Trial-by-trial redesign of a nanobody against an IrrE N-terminal-like domain protein

The target is the IrrE N-terminal-like domain-containing protein from Erysipelotrichaceae.

Target sequence: MRIPNKVIINAVPYKVNVRCDLRMGPDYASEIFEADQEINIRDYSGKDTMKVSFLHECIHGMLYSLGYVKHDEKMIDGLAHQLYAFIKDNPEIFKGETKK

Starting nanobody, numbered sequentially along the chain: EVQLVESGGGLVEAGGSLRLSCVASGLLSSSSVLAWFRQVPGQEREFVSHIRWGSGSTYYADSVKGRFTISRDNAKNAMYLQMNELKPDDTAVYYCAAGDSYERGGKLFSRIAFWGQGTQVTVSS

In silico complex, binder last:
């Protein structure tokens, strides 16, 4: 899985930046500004942490697009970890069709 | 829906003080975060400070540490920014913002979904 510079969530494009300096401060690993359509991910030496953080914010974007005002952060972070592991462990699901 | 209304902006001499208020209408929870950003025309909104609603934990940008104090009043669904020792460089439109924050392994994750209309702060030399 690769972190893109743009992701489309329910037809809404979000700019994705990998930055050493997040707008909410140095203790943040990631942030999403849903109204501004901006996702920022902290540049870490640990690329798995970056990918989980990216999925965490994408789930926020998905819930926002579905009209949910309240987001359960603990559940979302858990889903981000599980989704990342699921993608890594099941690459065949995400490959294109093989020729027949 | 969370609506945010800022107040308390104005004109002040350098070295002076102002107190900004932000009242949230809507439900805040222990995972909520309220923040102040500021913007000078032609520039990106700059982070100033945030407070985590549940814990009361605060954080400040380096440019305002020791001069600005963020606080909350849970009963009024309000947060405040006490701005002391104001400098001309503090001149900006100040925005209240709201969302959620989560902590895992000493790192924070945030979403910011709601913004106020902004209040002008002008610091004269």
């Amino acid at each position: 899985m690769r972190i893109p510079n743009k992701v489309i969530i329910n037809a809404v494009p979000y700019k994705v930046n990998v930055r050493c300096d997040l707008r909410m401060g140095p203790d943040y690993a990631s942030e999403i500004f849903e109204a501004d359509q901006e996702i920022n991910i902290r540049d870490y030496s640990g690329k798995d942490t970056m990918k989980v953080s990216f999925l965490h914010e994408c789930i926020h974007g998905m819930l926002y697009s579905l009209g949910y005002v309240k987001h359960d952060e603990k559940m979302i972070d858990g889903l981000a970890h599980q989704l990342y592991a699921f993608i890594k462990d099941n690459p065949e699901i995400f490959k294109g069709e093989t020729k027949k | 829906e969370v609506q945010l209304v800022e107040s308390g902006g104005g004109l002040v001499e350098a070295g002076g003080s102002l107190r900004l208020s932000c009242v949230a209408s809507g439900l805040l929870s222990s995972s909520s975060v309220l923040a102040w950003f500021r913007q000078v025309p032609g520039q990106e909104r700059e982070f100033v400070s945030h407070i985590r609603w549940g814990s009361g934990s605060t954080y400040y940008a380096d440019s305002v540490k020791g001069r600005f104090t963020i606080s909350r009043d849970n009963a009024k669904n309000a947060m405040y920014l006490q701005m002391n020792e104001l400098k001309p460089d503090d001149t900006a439109v100040y925005y209240c913002a709201a969302g959620d924050s989560y902590e895992r392994g000493g790192k924070l994750f945030s979403r910011i979904a709601f913004w106020g209309q902004g209040t002008q702060v002008t610091v004269s030399s």

Every structure and every outcome described here was computed, the outcomes being judged from the predicted binding interface; nothing was measured.

In trial 1, S101→H/F109→W was flagged as probably indistinguishable from the reference, here the starting design. Both residues sit in the binder's CDR3. S101 had hydrogen-bonded to the target's loop residue Y28, whereas H101 only grazed Y28 and E73. F109 had rested against the target's A29, S53 and H56; W109 kept all three, reached S30, and hydrogen-bonded to S30 and S53. Perhaps the larger aromatic ring made up for the lost serine bond, though the two edits were not separated. The reference was unchanged.

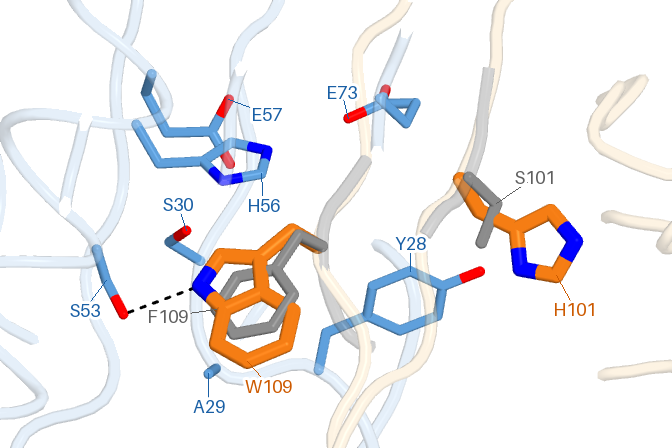
Binder edits F109→W and S101→H near target residues Y28, A29, S30, S53, H56, E57 and E73, with the old side chains gray, the new ones orange and the target's residues blue. In every panel, a dashed line is a polar contact in that particular model; only those that persist from model to model count as bonds in the text.

In trial 2, predicted engagement of the target by the L27→S/Y102→W/S110→W variant waned severely. In the reference, L27 in CDR1 lay against the target's K70, and Y102 in CDR3 covered E73, K74 and D77 on a helix. S110, also in CDR3, touched Y28 while its backbone paired with S30 and I32 on a target strand. The variant had no dependable predicted placement, so its new contacts cannot be read. Tryptophan is far bulkier than serine, and crowding at 110 is one possible cause, but no single edit can be blamed. The reference stayed the same.

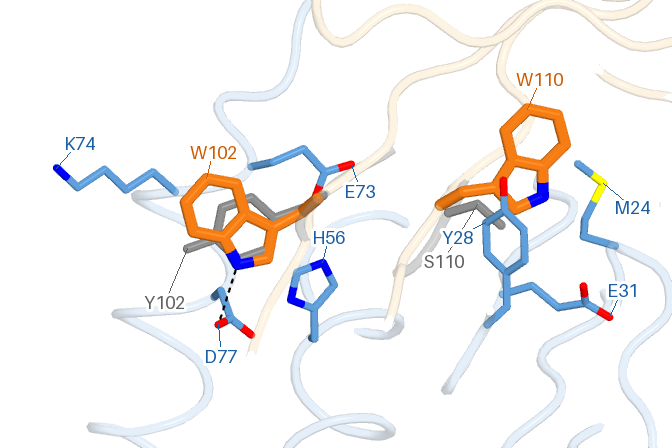
Binder edits S110→W and Y102→W near target residues M24, Y28, E31, H56, E73, K74 and D77.

In trial 3, with Y102→S/R111→Q, the complex was predicted to form less readily than the reference. S102 hydrogen-bonded to the target's E73 and still lay against it, but gave up K74 and D77. R111, in CDR3, had made a salt bridge with the target's E34, hydrogen bonds to H71 and to the backbone of V69, and contacts with E34, H60 and H71. Q111 kept only its contacts with E34 and H60. Glutamine carries no charge to pair with E34, which may explain the decline, although the edits came together. The reference was kept.

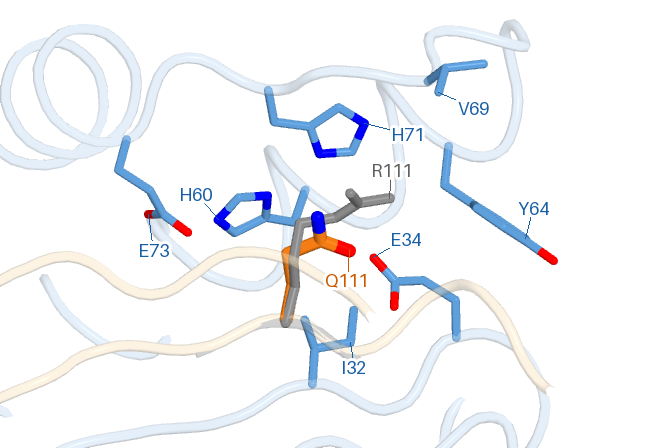
Binder edit R111→Q near target residues I32, E34, H60, Y64, V69, H71 and E73.

In trial 4, the model estimated that Y102→K/R111→L greatly diminished binding. The same two CDR3 positions were involved: Y102 over the target's E73, K74 and D77, and R111 bonded to E34, V69 and H71. The predicted placement was too uncertain to show what K102 or L111 touched. Leucine can neither pair with a charge nor hydrogen-bond through its side chain, so losing the arginine's polar contacts is a likely reason, with the share due to K102 unknown. The design was not carried forward.

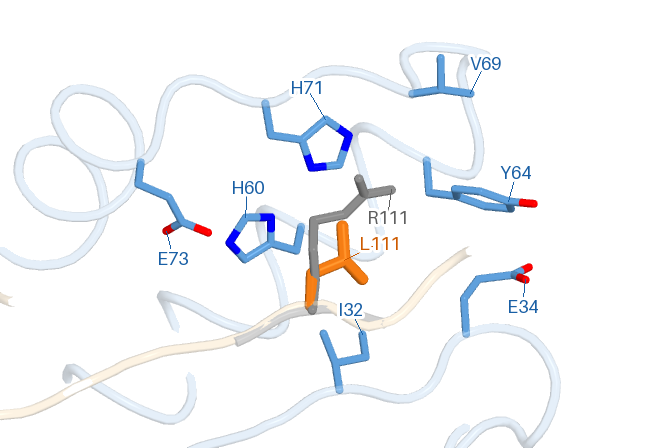
Binder edit R111→L near target residues I32, E34, H60, Y64, V69, H71 and E73.

In trial 5, the entry for L28→N listed its predicted effect on binding as null. This CDR1 residue had no lasting contact with the target as leucine and none as asparagine. An exchange of a greasy side chain for a polar one would be expected to matter little where neither meets the target, and the result fits that reading. The reference remained as it was.

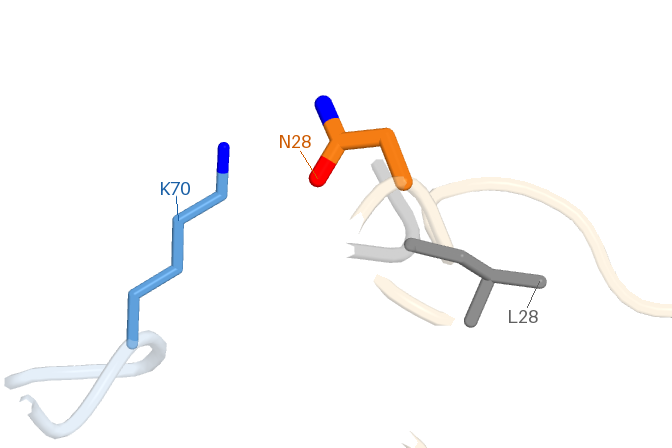
Binder edit L28→N near target residue K70.

In trial 6, Y59→V/Y102→H/A113→G was flagged as probably indistinguishable from the reference. Y59, in CDR2, had covered the target's loop residues G25 and P26; the smaller V59 merely brushed M24. H102 kept the contact with E73 but not those with K74 and D77. In CDR3, A113 and G113 alike made only slight contact with E34, A35 and Y64. F109, itself unedited, also lost S53 and H56. The contacts do not explain why these losses carried no predicted cost. The reference did not change.

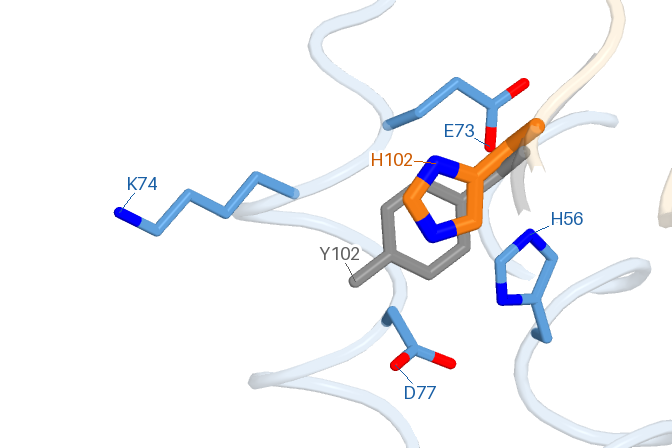
Binder edit Y102→H near target residues H56, E73, K74 and D77.

In trial 7, predicted engagement of the target by the L27→D/Y102→R/R111→N variant waned. L27 had lain against the target's K70, but D27 found no stable partner. R102 stayed against E73 and lost K74 and D77. At 111, the arginine's salt bridge with E34 and its bonds to V69 and H71 gave way to a single hydrogen bond to E34. The shorter, uncharged asparagine probably could not replace the arginine, though the other two edits may have contributed. The reference was retained.

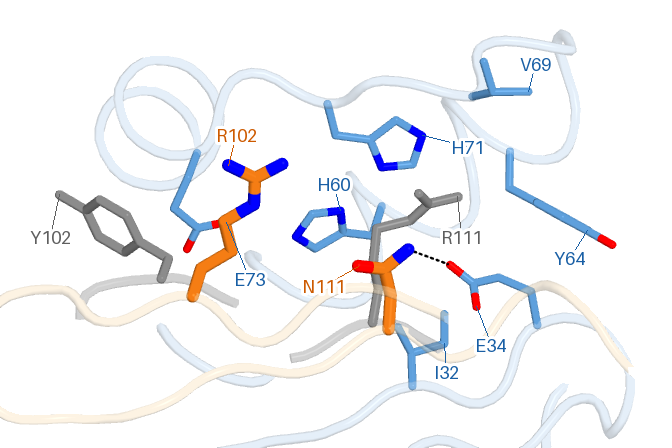
Binder edits R111→N and Y102→R near target residues I32, E34, H60, Y64, V69, H71 and E73.

In trial 8, with S110→F/F114→W, the complex was predicted to form less readily. In the reference, S110 touched the target's Y28 and paired through its backbone with S30 and I32, while F114, near the end of CDR3, rested on V69. The variant's placement was not reliable enough to compare contacts. Both edits enlarged a side chain, so crowding is a reasonable suspicion, but neither was tested alone. The reference stood.

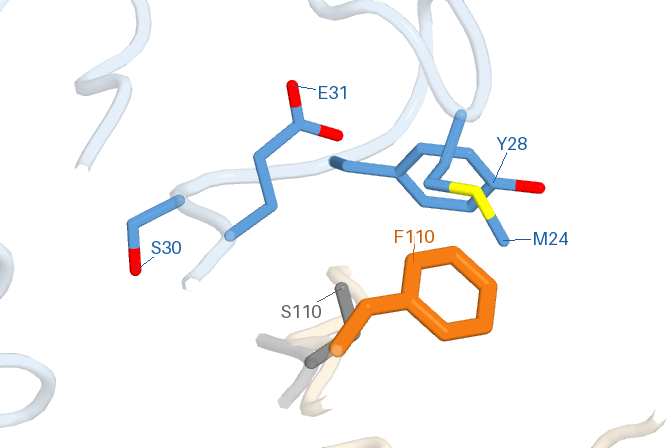
Binder edit S110→F near target residues M24, Y28, S30 and E31.

In trial 9, the model estimated that L108→N did not change binding. L108, in CDR3, had paired through its backbone with the target's D27 and A29 and lain against D27 and Y28. N108 kept both backbone pairings and the contact with Y28, and its side chain hydrogen-bonded to the backbone of D27. That polar bond may have compensated for the leucine's lost contact with D27. The reference was unaltered.

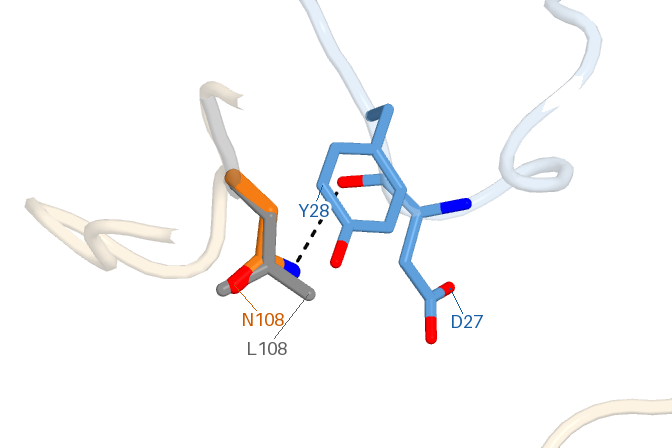
Binder edit L108→N near target residues D27 and Y28.

In trial 10, the entry for L108→G/I112→A/A113→V listed its predicted effect on binding as strongly unfavorable. I112, in CDR3, had rested on the target's M24 and F33 while its backbone paired with I32 and E34. L108 had contacted D27 and Y28, and A113 had touched its neighbors only lightly. No trustworthy placement emerged for the variant. Alanine offers much less nonpolar surface than isoleucine to M24 and F33, a possible reason for the fall, but the three edits were not separated. The reference was kept.

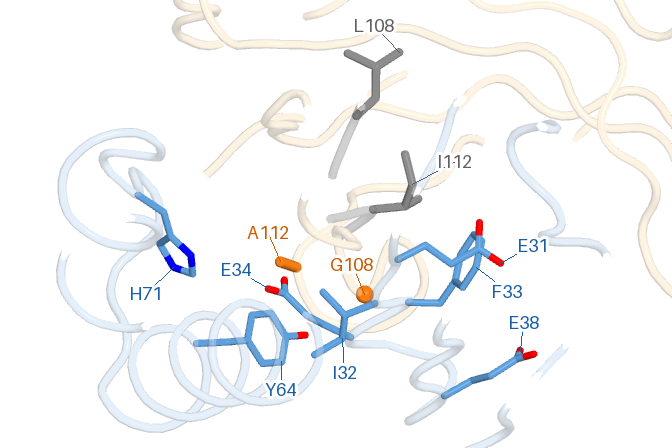
Binder edits L108→G and I112→A, with the variant laid onto the earlier design's pose, near target residues E31, I32, F33, E34, E38, Y64 and H71.

In trial 11, S101→W/Y102→K was flagged as probably looser than the reference. W101 lost the serine's hydrogen bond to the target's Y28 and only skimmed that residue. K102 remained against E73 but left K74 and D77, and the unedited F109 lost S53. Lysine's charge is opposite to that of E73, yet no salt bridge appeared, so the lost contacts may have gone unrepaid. Which edit did more harm is unknown. The reference was not replaced.

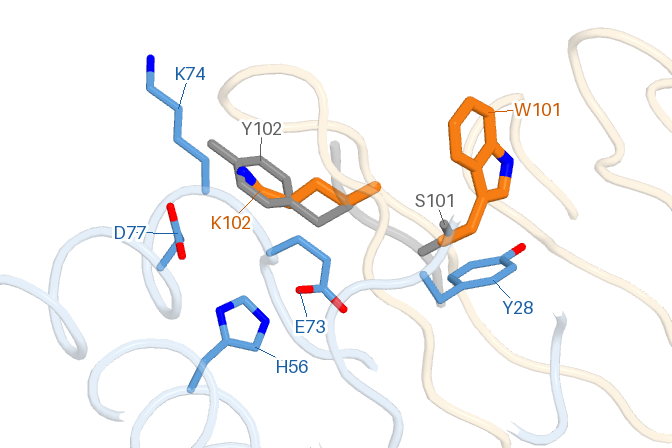
Binder edits Y102→K and S101→W near target residues Y28, H56, E73, K74 and D77.

In trial 12, predicted engagement of the target by the S110→V variant intensified. V110 kept the serine's backbone pairing with the target's S30 and I32 and its contact with Y28, and added contacts with M24 and E31. Nearby, R111 gained I32, while S101 lost its hydrogen bond to Y28. Valine's modest nonpolar side chain probably suits M24 and Y28 better than serine's small polar one. This was a single edit, so the predicted gain belongs to it. S110→V was carried forward as the new reference.

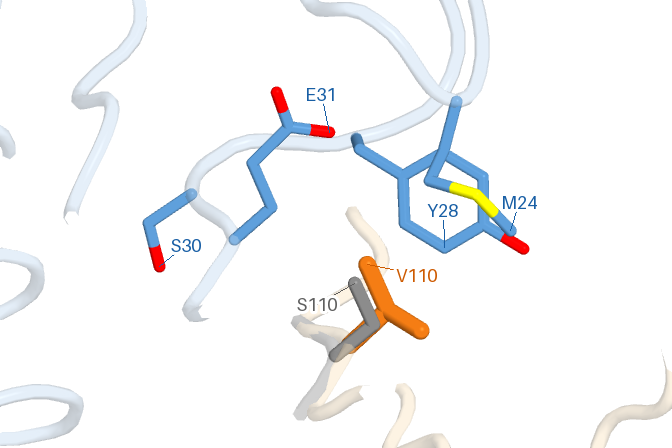
Binder edit S110→V near target residues M24, Y28, S30 and E31.

In trial 13, with D100→W/K107→R/L108→S, all in CDR3, the complex was predicted to form more readily. D100 had sat close to the target's E73, and W100 lightly touched V69 instead. K107 had rested on Y44; R107 lay against A29 and T49. S108 kept its contact with Y28 and its backbone pairing with A29, but lost D27. Elsewhere in the binder, H50 and R52 gained hydrogen bonds, to the backbone of M24 and to Y28, while Y102 lost K74 and D77, and R104 lost H81. Removing a negative charge near E73 may have helped, but the edits were not isolated. All three joined S110→V in the new reference.

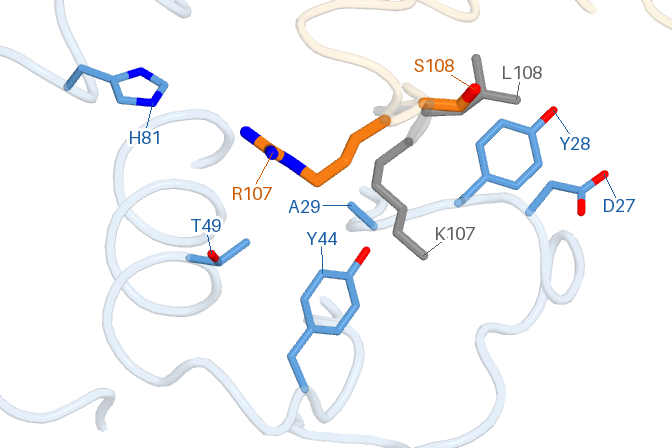
Binder edits L108→S and K107→R near target residues D27, Y28, A29, Y44, T49 and H81.

In trial 14, the model estimated that Y102→S/R111→Q, now made on the new reference, greatly diminished binding. S102 again hydrogen-bonded to the target's E73 and lay against it. Q111 kept I32, E34 and H60 and hydrogen-bonded to E34, but the salt bridge with E34 and the bonds to V69 and H71 were gone. I112 also lost its backbone pairing with E34, while F109 gained S53. A neutral hydrogen bond was probably a poor substitute for the arginine's charge pairing. The edits were not carried forward.

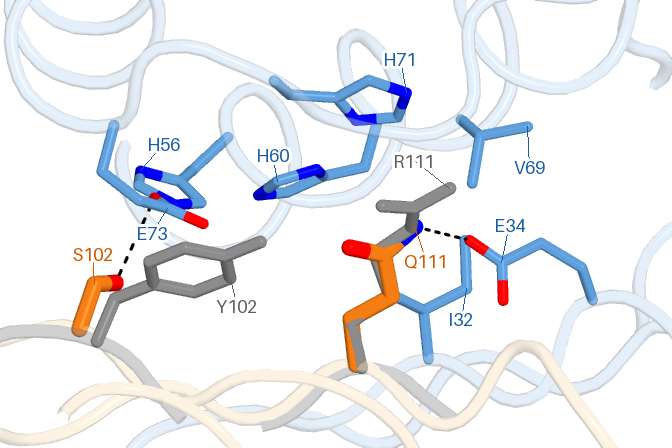
Binder edits R111→Q and Y102→S near target residues I32, E34, H56, H60, V69, H71 and E73.

In trial 15, the entry for S29→D/Y102→S listed its predicted effect on binding as favorable. S29, in CDR1, had made no lasting contact with the target; D29 formed a salt bridge with K70. S102 kept the tyrosine's contact with E73 and added a hydrogen bond to it. Opposite charges at D29 and K70 offer a likely reason, though the two edits were not tested apart. Both were carried forward into the new reference.

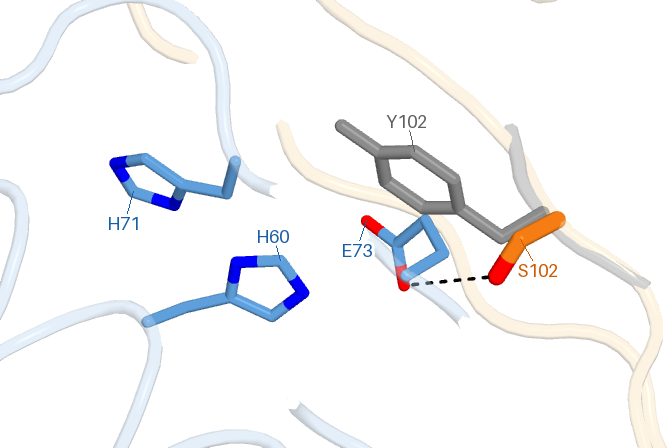
Binder edit Y102→S near target residues H60, H71 and E73.

In trial 16, V33→F/R104→N/S108→T was flagged as probably far looser than the reference. F33, in CDR1, settled against the target's M24, which V33 had only grazed. In CDR3, N104 hydrogen-bonded to D77 but lost K74, and T108 kept the serine's contacts with Y28 and A29. F109 gained D77, while H50 lost Y28. Losing the arginine's positive charge beside D77 may have hurt, but the contacts do not account for so large a fall. The reference stayed in place.

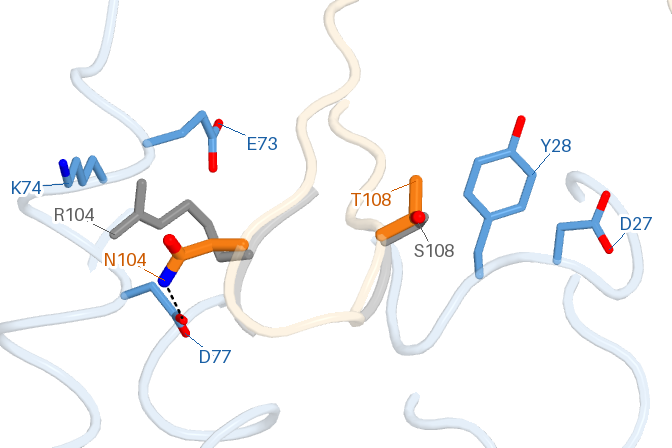
Binder edits S108→T and R104→N near target residues D27, Y28, E73, K74 and D77.

The overall best was therefore the design reached in trial 15, predicted to bind far better than the start. It carries S29→D, D100→W, Y102→S, K107→R, L108→S and S110→V.

Best design: EVQLVESGGGLVEAGGSLRLSCVASGLLDSSSVLAWFRQVPGQEREFVSHIRWGSGSTYYADSVKGRFTISRDNAKNAMYLQMNELKPDDTAVYYCAAGWSSERGGRSFVRIAFWGQGTQVTVSS

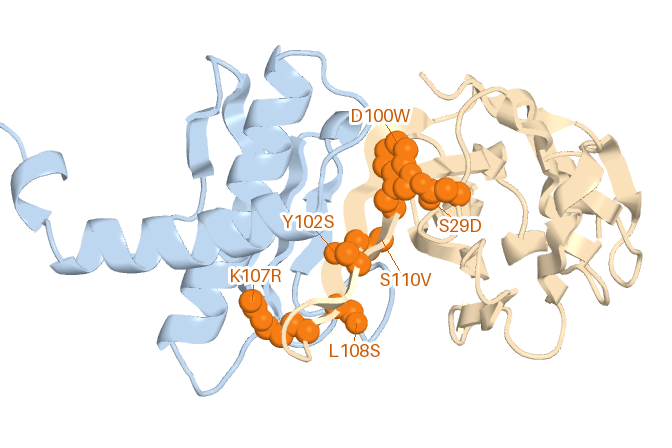
The whole final complex, with the target pale blue, the binder pale orange, and the side chains that differ from the start shown as orange spheres.

The predictions favor a binder whose CDR3 lies along the target's strand at S30 to F33 and reaches the acidic residues on either side. At 111 they favor arginine, which pairs with the target's E34 and also bonds to H71 and the backbone of V69. Glutamine, leucine and asparagine there all came with predicted losses. Each was paired with an edit at 102, but serine at 102 also appeared in an improved design that kept R111, which points to the arginine as the part to preserve.

At 110, a modest nonpolar side chain is favored: valine improved the prediction on its own. Phenylalanine and tryptophan are best avoided there, with some doubt, because both were tried only alongside other edits. Isoleucine at 112 suits the target's M24 and F33, and shrinking it to alanine belonged to a set that failed badly.

Near the target's E73 and D77, the predictions favor avoiding negative charge. Serine at 102 can hydrogen-bond to E73, and histidine was tolerated, while lysine, arginine and tryptophan appeared only in weaker combinations. Arginine at 104 and 107 can face D77, although neither residue's contribution was isolated. Tryptophan at 100 belonged to a successful set, also without separate proof. Across the interface, an acid at 29 can pair with K70; an acid at 27 did not find that partner.

Other positions look more forgiving. Position 108 accepted asparagine alone and serine within an improved set, provided its backbone still paired with A29; glycine and threonine occurred only in failed sets. Position 28 made no lasting contact and tolerated a polar residue. An aromatic side chain at 109 fits beside S53 and H56, and tryptophan there was tolerated. The framework residues F37, R45 and F47, which meet M24, F33, R23 and D36, were never varied, so keeping them is the cautious choice, not a tested lesson.